# A nanobody interface with ribosomal protein bS16

The target is the small ribosomal subunit protein bS16 from Chloroflexota: MIKLRLRRTGSKKRPSYRIVVAPSTAPRDGRFLEIVGYYNPLNDPPTVSVKEARLFHWLSVGGQMTDSLKRILKYHGTIERYNLFKSGELTKEDLDVDTDKEGKVAESTETEVSEVEAPEIEMPEVELPTSG

The starting binder is a nanobody (VHH): QVQLVESGGGLVQAGASLRLSCAASGSIDDDDLERVGWYRQAPGKQRELVAAIFVIVDAENYADSVKGRFTISRDRAKNMVYLQMNSLKPEDTAVYYCNFRIFEKYKFPNSWGQGTQVTVSS

Co-folded model of the target and the binder:
Amino acid sequence: MIKLRLRRTGSKKRPSYRIVVAPSTAPRDGRFLEIVGYYNPLNDPPTVSVKEARLFHWLSVGGQMTDSLKRILKYHGTIERYNLFKSGELTKEDLDVDTDKEGKVAESTETEVSEVEAPEIEMPEVELPTSG
Amino acid sequence: QVQLVESGGGLVQAGASLRLSCAASGSIDDDDLERVGWYRQAPGKQRELVAAIFVIVDAENYADSVKGRFTISRDRAKNMVYLQMNSLKPEDTAVYYCNFRIFEKYKFPNSWGQGTQVTVSS
């Protein structure tokens, strides 16, 4: 069984958390499969960052969130977006576009001599387990 | 909507102890609390976090300058937050503010008290 939970990073003086995917049998500070975000309560306002495509993949294959993570993501708006993703109102191309954390929005911008049309790249389909 | 009232401040000698109290009134669901804590502001300085309980992750945090001397605690039944301050130093002189940080859709609004003065003489 797969769990999505907060894993403490940082020192005892400074609580900071990663959102991780781990087997439910793994210790809280033990093995994990992937980092899908973070939560930093010491910032004001606190910061929450989520890799939506990765998070939604794990949720779609049956991953279960702890109560504390659910609460954080509910107020961050992630749960609502996941419901829209499940209903088809959001697609993979709609995910992770509002990454405000040093956004992937490259500011290297308009240095191009000629327009290079970005190829239509979808994430390579790794046989999504549509446990639909 | 949440009203916070601090008490317990005063003038004390260096090395003394004080216990600050913060009474919360009004309607607040404990499930909506993200953080309860104490800040302080000395004259001419920025307000700084002294101690906090991060309710959702059940973790405590203390400023380095007070670690080992100050202890934050909470009485959920009485809606009280406390700051036990031991071994007080003149540099602890400040106005101390109680603070509740709340989950509200996409936001973490803060509620503040009026503050209580703590003065530590050498």

The site spans the target's helical residues S68, R71, I72 and Y75, strand residues including Y17 and Y39, and loops at K13 to P15 and P41 to P46. Residues are numbered sequentially along each chain, not by an antibody scheme.

Every structure and binding outcome here is computed, not measured. Each mutant is made from, and compared with, the parent sequence, meaning the best design so far. Swaps always refer to the binder.

## CDR1 and the CDR3 tip

The first mutant is D32N+E34D. In CDR1, D32 hydrogen-bonds to target Y75 and E34 to target Y39. The pair is predicted to improve binding and becomes the parent sequence. The shorter D34 keeps the Y39 bond, while N32 only grazes Y75. The binder resettles, with the backbones of its D30 and I56 bonding to target R71 and S68. That closer fit to the helix may explain the gain, but neither swap can be credited alone.

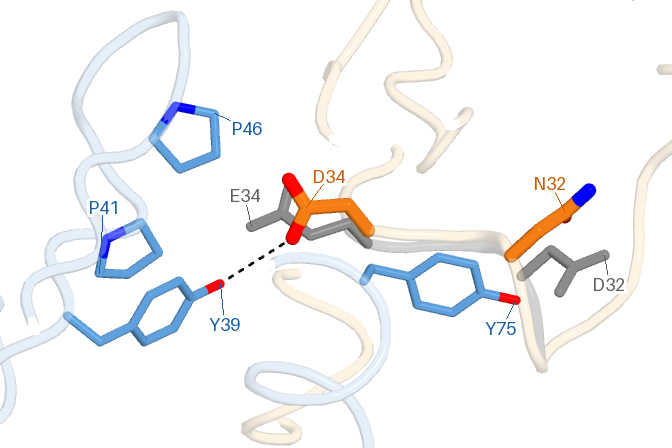
D32N+E34D near target Y39, P41, P46 and Y75, with old side chains gray, new ones orange and target residues blue. In every panel, a dashed line is a polar contact in that particular model; the description keeps to bonds found in a majority of the models.

Y106K+K107R alters CDR3, where Y106 lies against target Y75, H76 and G77 and hydrogen-bonds to E80, while K107 has no lasting contact. The effect is predicted to be neutral, so the parent stays. K106 retains only H76 and R107 remains free, suggesting that the tyrosine's contacts contribute little.

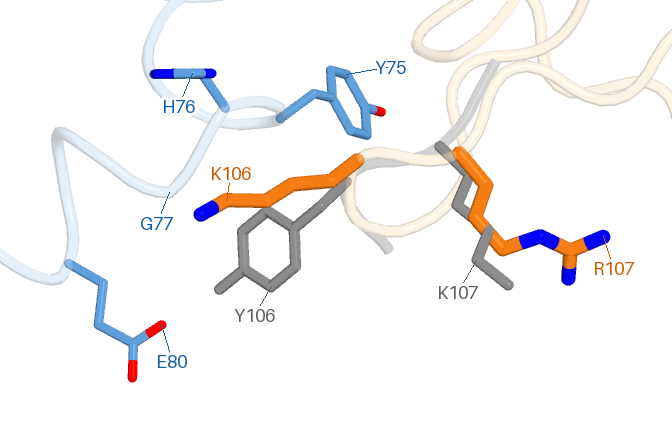
Y106K+K107R with target Y75, H76, G77 and E80.

K107R is next made alone, replacing the unengaged lysine. Predicted affinity is essentially unchanged, and the swap is not kept. Arginine preserves the positive charge and likewise finds no partner.

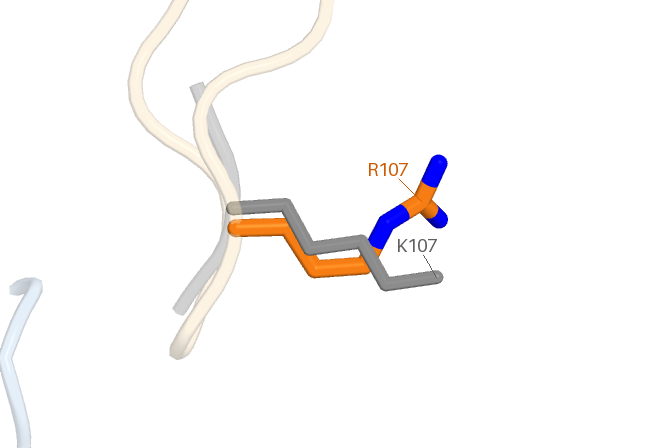
K107R, with no target residue close enough to draw.

Y106K alone replaces the ring that meets target Y75 to G77 and E80. It too is predicted to be neutral and is set aside. Lysine merely brushes Y75 and H76, so the ring and its hydrogen bond appear dispensable.

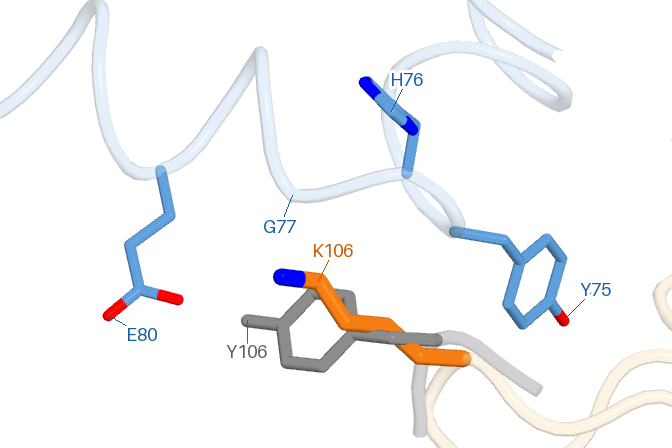
Y106K beside target Y75, H76, G77 and E80.

## CDR2 and its surroundings

V57I enlarges a CDR2 valine that rests against target Y17 and Y39. This mutant is predicted to bind more weakly and is dropped. Isoleucine keeps Y17 but loses Y39 as the binder moves. The space probably fits valine too closely to admit another carbon.

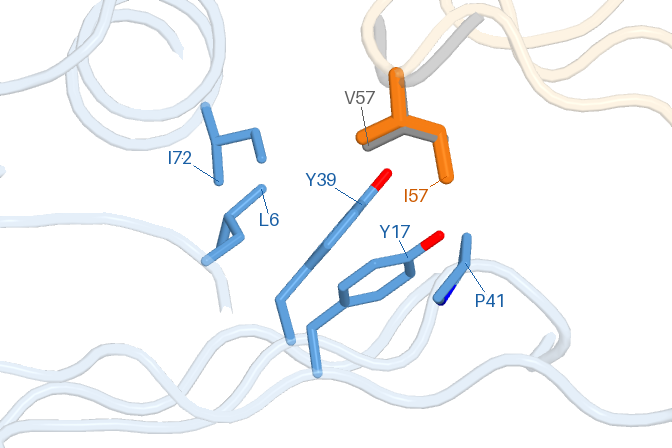
V57I among target L6, Y17, Y39, P41 and I72, with the old binder laid onto the new pose.

N61F replaces a polar CDR2 residue lying against target L42. The swap is predicted to stabilize the complex and joins the parent sequence. F61 touches the same leucine, and its ring plausibly covers that nonpolar side chain better than an amide can. The gain comes despite loss of the backbone bond from binder I56 to target S68.

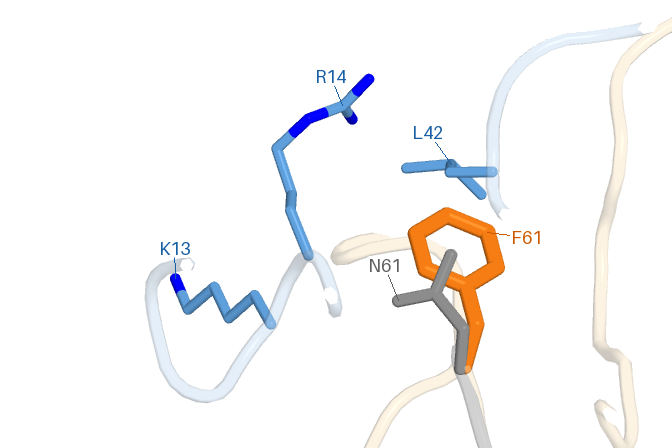
N61F near target K13, R14 and L42, with the old binder laid onto the new pose.

D31E+F54K+F108L+N110P touches all three CDRs. D31 skims target R71, F54 nestles against P15, P41 and L42, F108 covers P46, and N110 hydrogen-bonds to D44. The combination is predicted to be strongly deleterious and is discarded. No reliable binding arrangement emerges. Placing a charge in F54's nonpolar setting is a likely cause, although the other swaps may contribute.

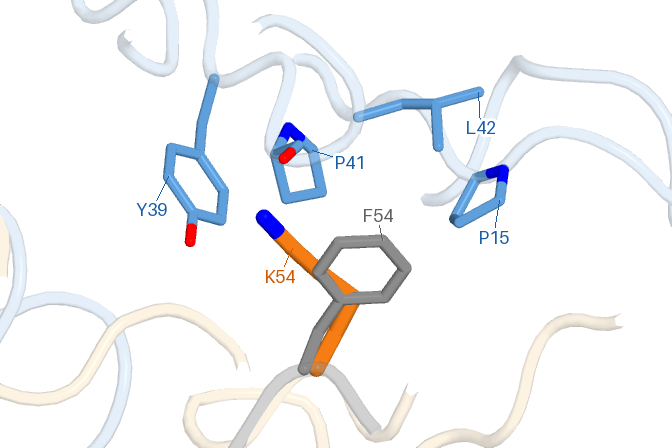
F54K near target P15, Y39, P41 and L42, with the mutant laid onto the earlier design's pose.

## CDR1 and the target's P41 to P46 loop

L33H changes a CDR1 residue with no consistent target contact. Predicted binding holds level, and the parent is retained. Histidine is equally unengaged. The backbone bond between binder I56 and target S68 returns, apparently to little effect.

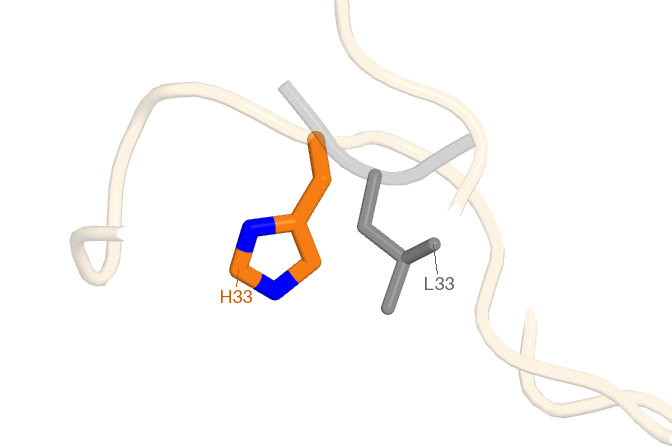
L33H, with no target residue within drawing range.

The next mutant is D30H+F61T+R101K+N110D. D30's backbone bonds to target R71, F61 covers L42, and N110 bonds to D44. R101, in CDR3, forms a salt bridge with target D44, hydrogen-bonds to the P41 and N43 backbone, and leans on P46. Predicted affinity decreases, so the mutant is dropped. K101 keeps only the salt bridge, though binder R35 takes up the backbone bonds. D110 leaves D44, as expected of like charges. H30 loses the R71 bond, and T61 still meets L42 while bonding to the target's K13 backbone. A looser hold around D44 is one plausible explanation.

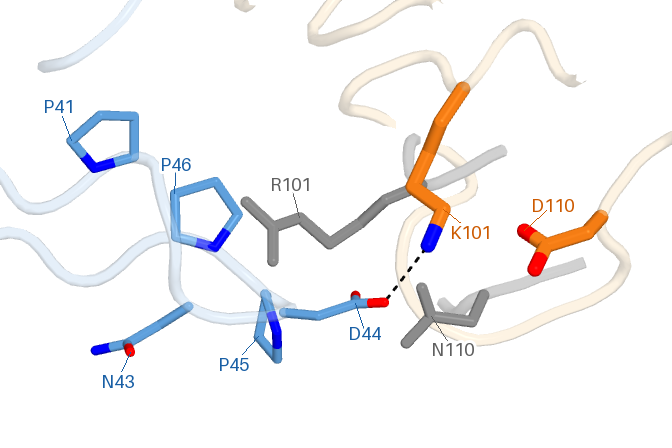
R101K+N110D with target P41, N43, D44, P45 and P46.

Y106K+K107R is tried again, now with F61 present. Y106 contacts target H76, G77 and E80, and K107 is free. Once more the pair is predicted to be neutral and is not adopted. K106 touches H76 and G77 and forms a backbone-to-backbone bond with Y75, which needs no particular side chain. R107 stays unengaged.

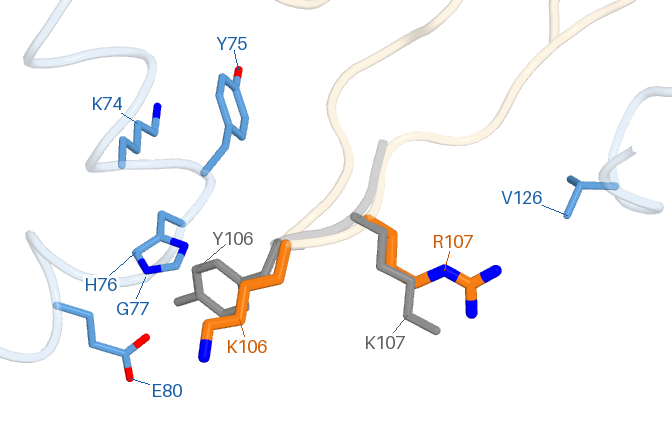
Y106K+K107R near target K74 to G77, E80 and V126.

## The nonpolar patch and the helix

N32D+F54D+F61N+F108Y restores the starting residues at 32 and 61 and replaces two further rings. N32 has no stable contact, F54 sits against target P15, P41 and L42, F61 against L42, and F108 against P46. The mutant is predicted to impair binding severely and is rejected. It yields no dependable model of the complex. Both charged replacements of F54 thus accompany large losses, suggesting a need for nonpolar character, though neither is tested alone.

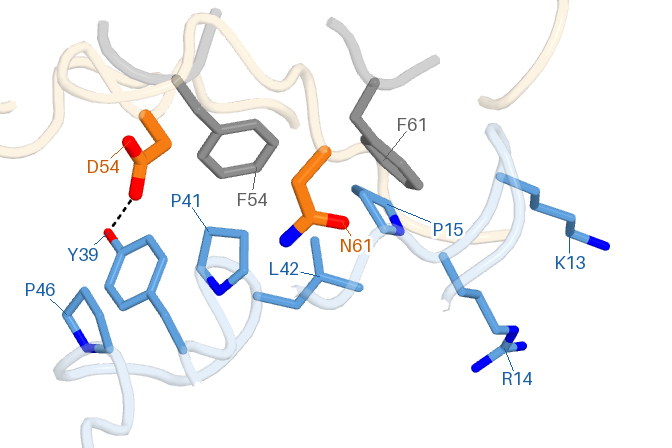
F54D+F61N with target K13 to P15, Y39, P41, L42 and P46.

In D34A+I56Y+A59I+R101Y, the original D34 bonds to target Y39, I56 lies against S68, R71 and I72, A59 meets P15, and R101 grips the loop around D44. Predicted affinity decreases sharply, and the parent stands. The binder shifts, A34 loses Y39, Y56 extends to that tyrosine, and I59 stays on P15. Y101 hydrogen-bonds to D44 but provides neither the salt bridge nor the backbone bonds. Lost polar contacts and added bulk could both be responsible.

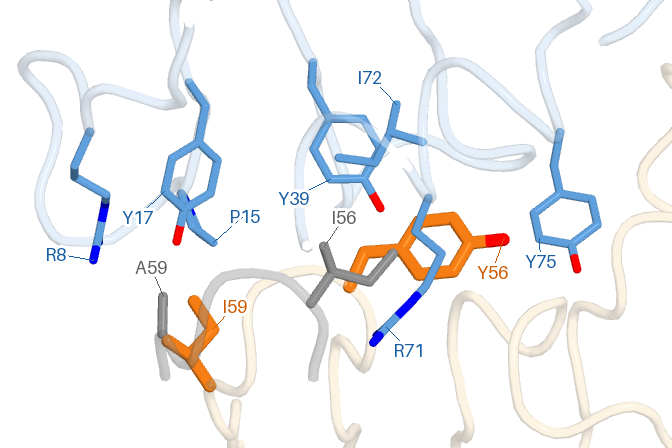
I56Y+A59I among target R8, P15, Y17, Y39, R71, I72 and Y75.

I56V+Y106K+K107R+P109V trims the isoleucine facing target S68, R71 and I72 and replaces the tyrosine at H76, G77 and E80. K107 and P109 have no regular partners. This mutant is predicted to bind much more tightly and becomes the parent sequence. V56 keeps its helix contacts and bonds to S68 through its backbone, while the backbones of binder D31 and L33 bond to R71. None of the new CDR3 residues holds a contact. Since Y106K+K107R was neutral earlier, I56V or P109V probably matters more. A smaller residue 56 may seat better against the helix, or replacing proline may relax CDR3.

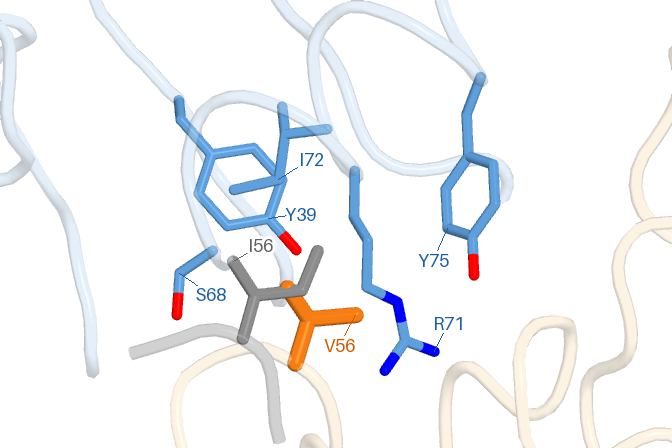
I56V with target Y39, S68, R71, I72 and Y75.

## Around target L42 and D44

F61I+R101L replaces the ring on target L42 and the arginine bound to P41, N43, D44 and P46. It is predicted to destabilize the complex greatly and is discarded. As the binder repositions, I61 trades L42 for P15, L101 keeps only P46, and binder N110 loses target D44. Leucine can supply neither charge nor side-chain hydrogen bonds, a likely cost, but F61I may share the blame.

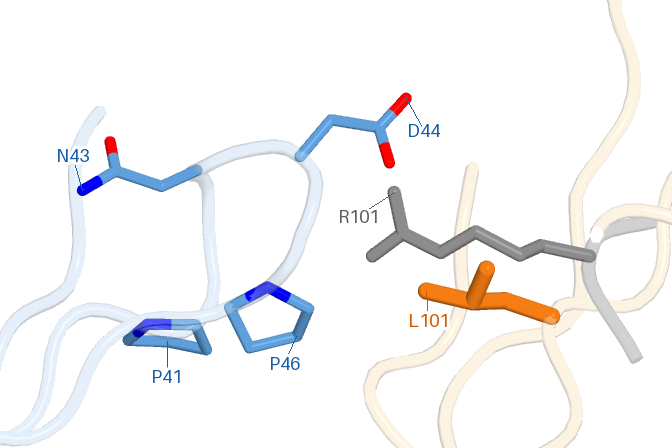
R101L beside target P41, N43, D44 and P46.

L33M+R35H changes CDR1, where L33's backbone bonds to target R71 and R35 lies just within reach of D44. The pair is predicted to be deleterious and is not kept. The binder moves, with M33 preserving the backbone bond and H35 out of contact. These contacts explain little, though losing a positive charge near D44 may matter.

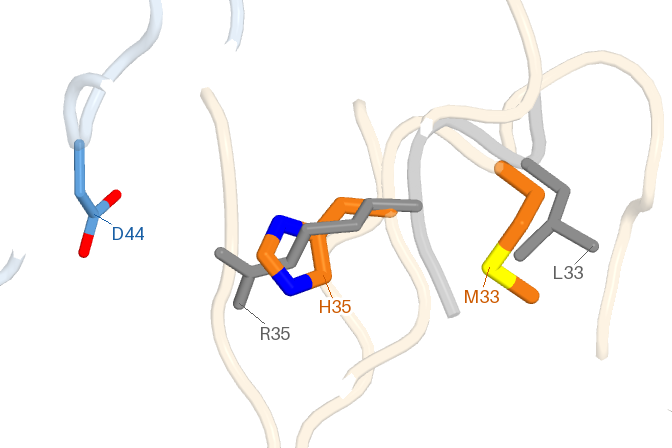
L33M+R35H with target D44.

## What this target wants

The best design carries D32N+E34D+I56V+N61F+Y106K+K107R+P109V and is predicted to bind far more tightly than the start, with a confidently modelled interface.

Its sequence is: QVQLVESGGGLVQAGASLRLSCAASGSIDDDNLDRVGWYRQAPGKQRELVAAIFVVVDAEFYADSVKGRFTISRDRAKNMVYLQMNSLKPEDTAVYYCNFRIFEKKRFVNSWGQGTQVTVSS

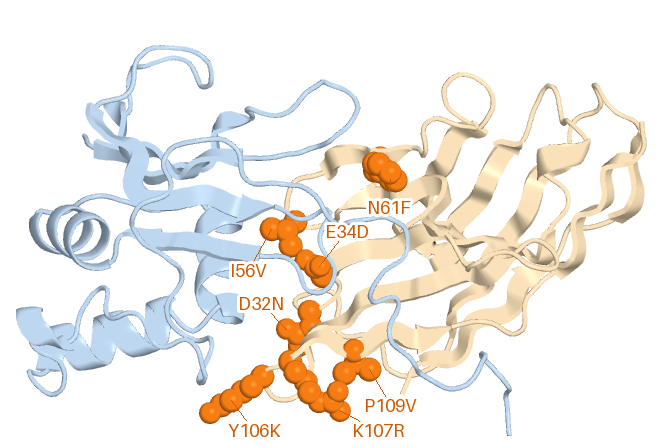
The final complex, with the target pale blue, the binder pale orange and side chains that differ from the start as orange spheres.

The predictions favor nonpolar cover for target P15, P41 and L42, supplied by binder F54 and F61. They favor compact valines at binder 57, against target Y17 and Y39, and, less certainly, at 56, against the helix. Binder R101 suits the target's D44 loop by combining charge with hydrogen bonds to its backbone, supported by N110. Binder F103 and F108 cover target Y75 and P46, while the CDR1 backbone engages R71. Positions 106 and 107 tolerate the basic residues tried.

The predictions argue against enlarging V57. On the evidence of combined swaps only, they also disfavor a charge at 54, a bulky ring at 56, and giving up the arginine at 101 or 35.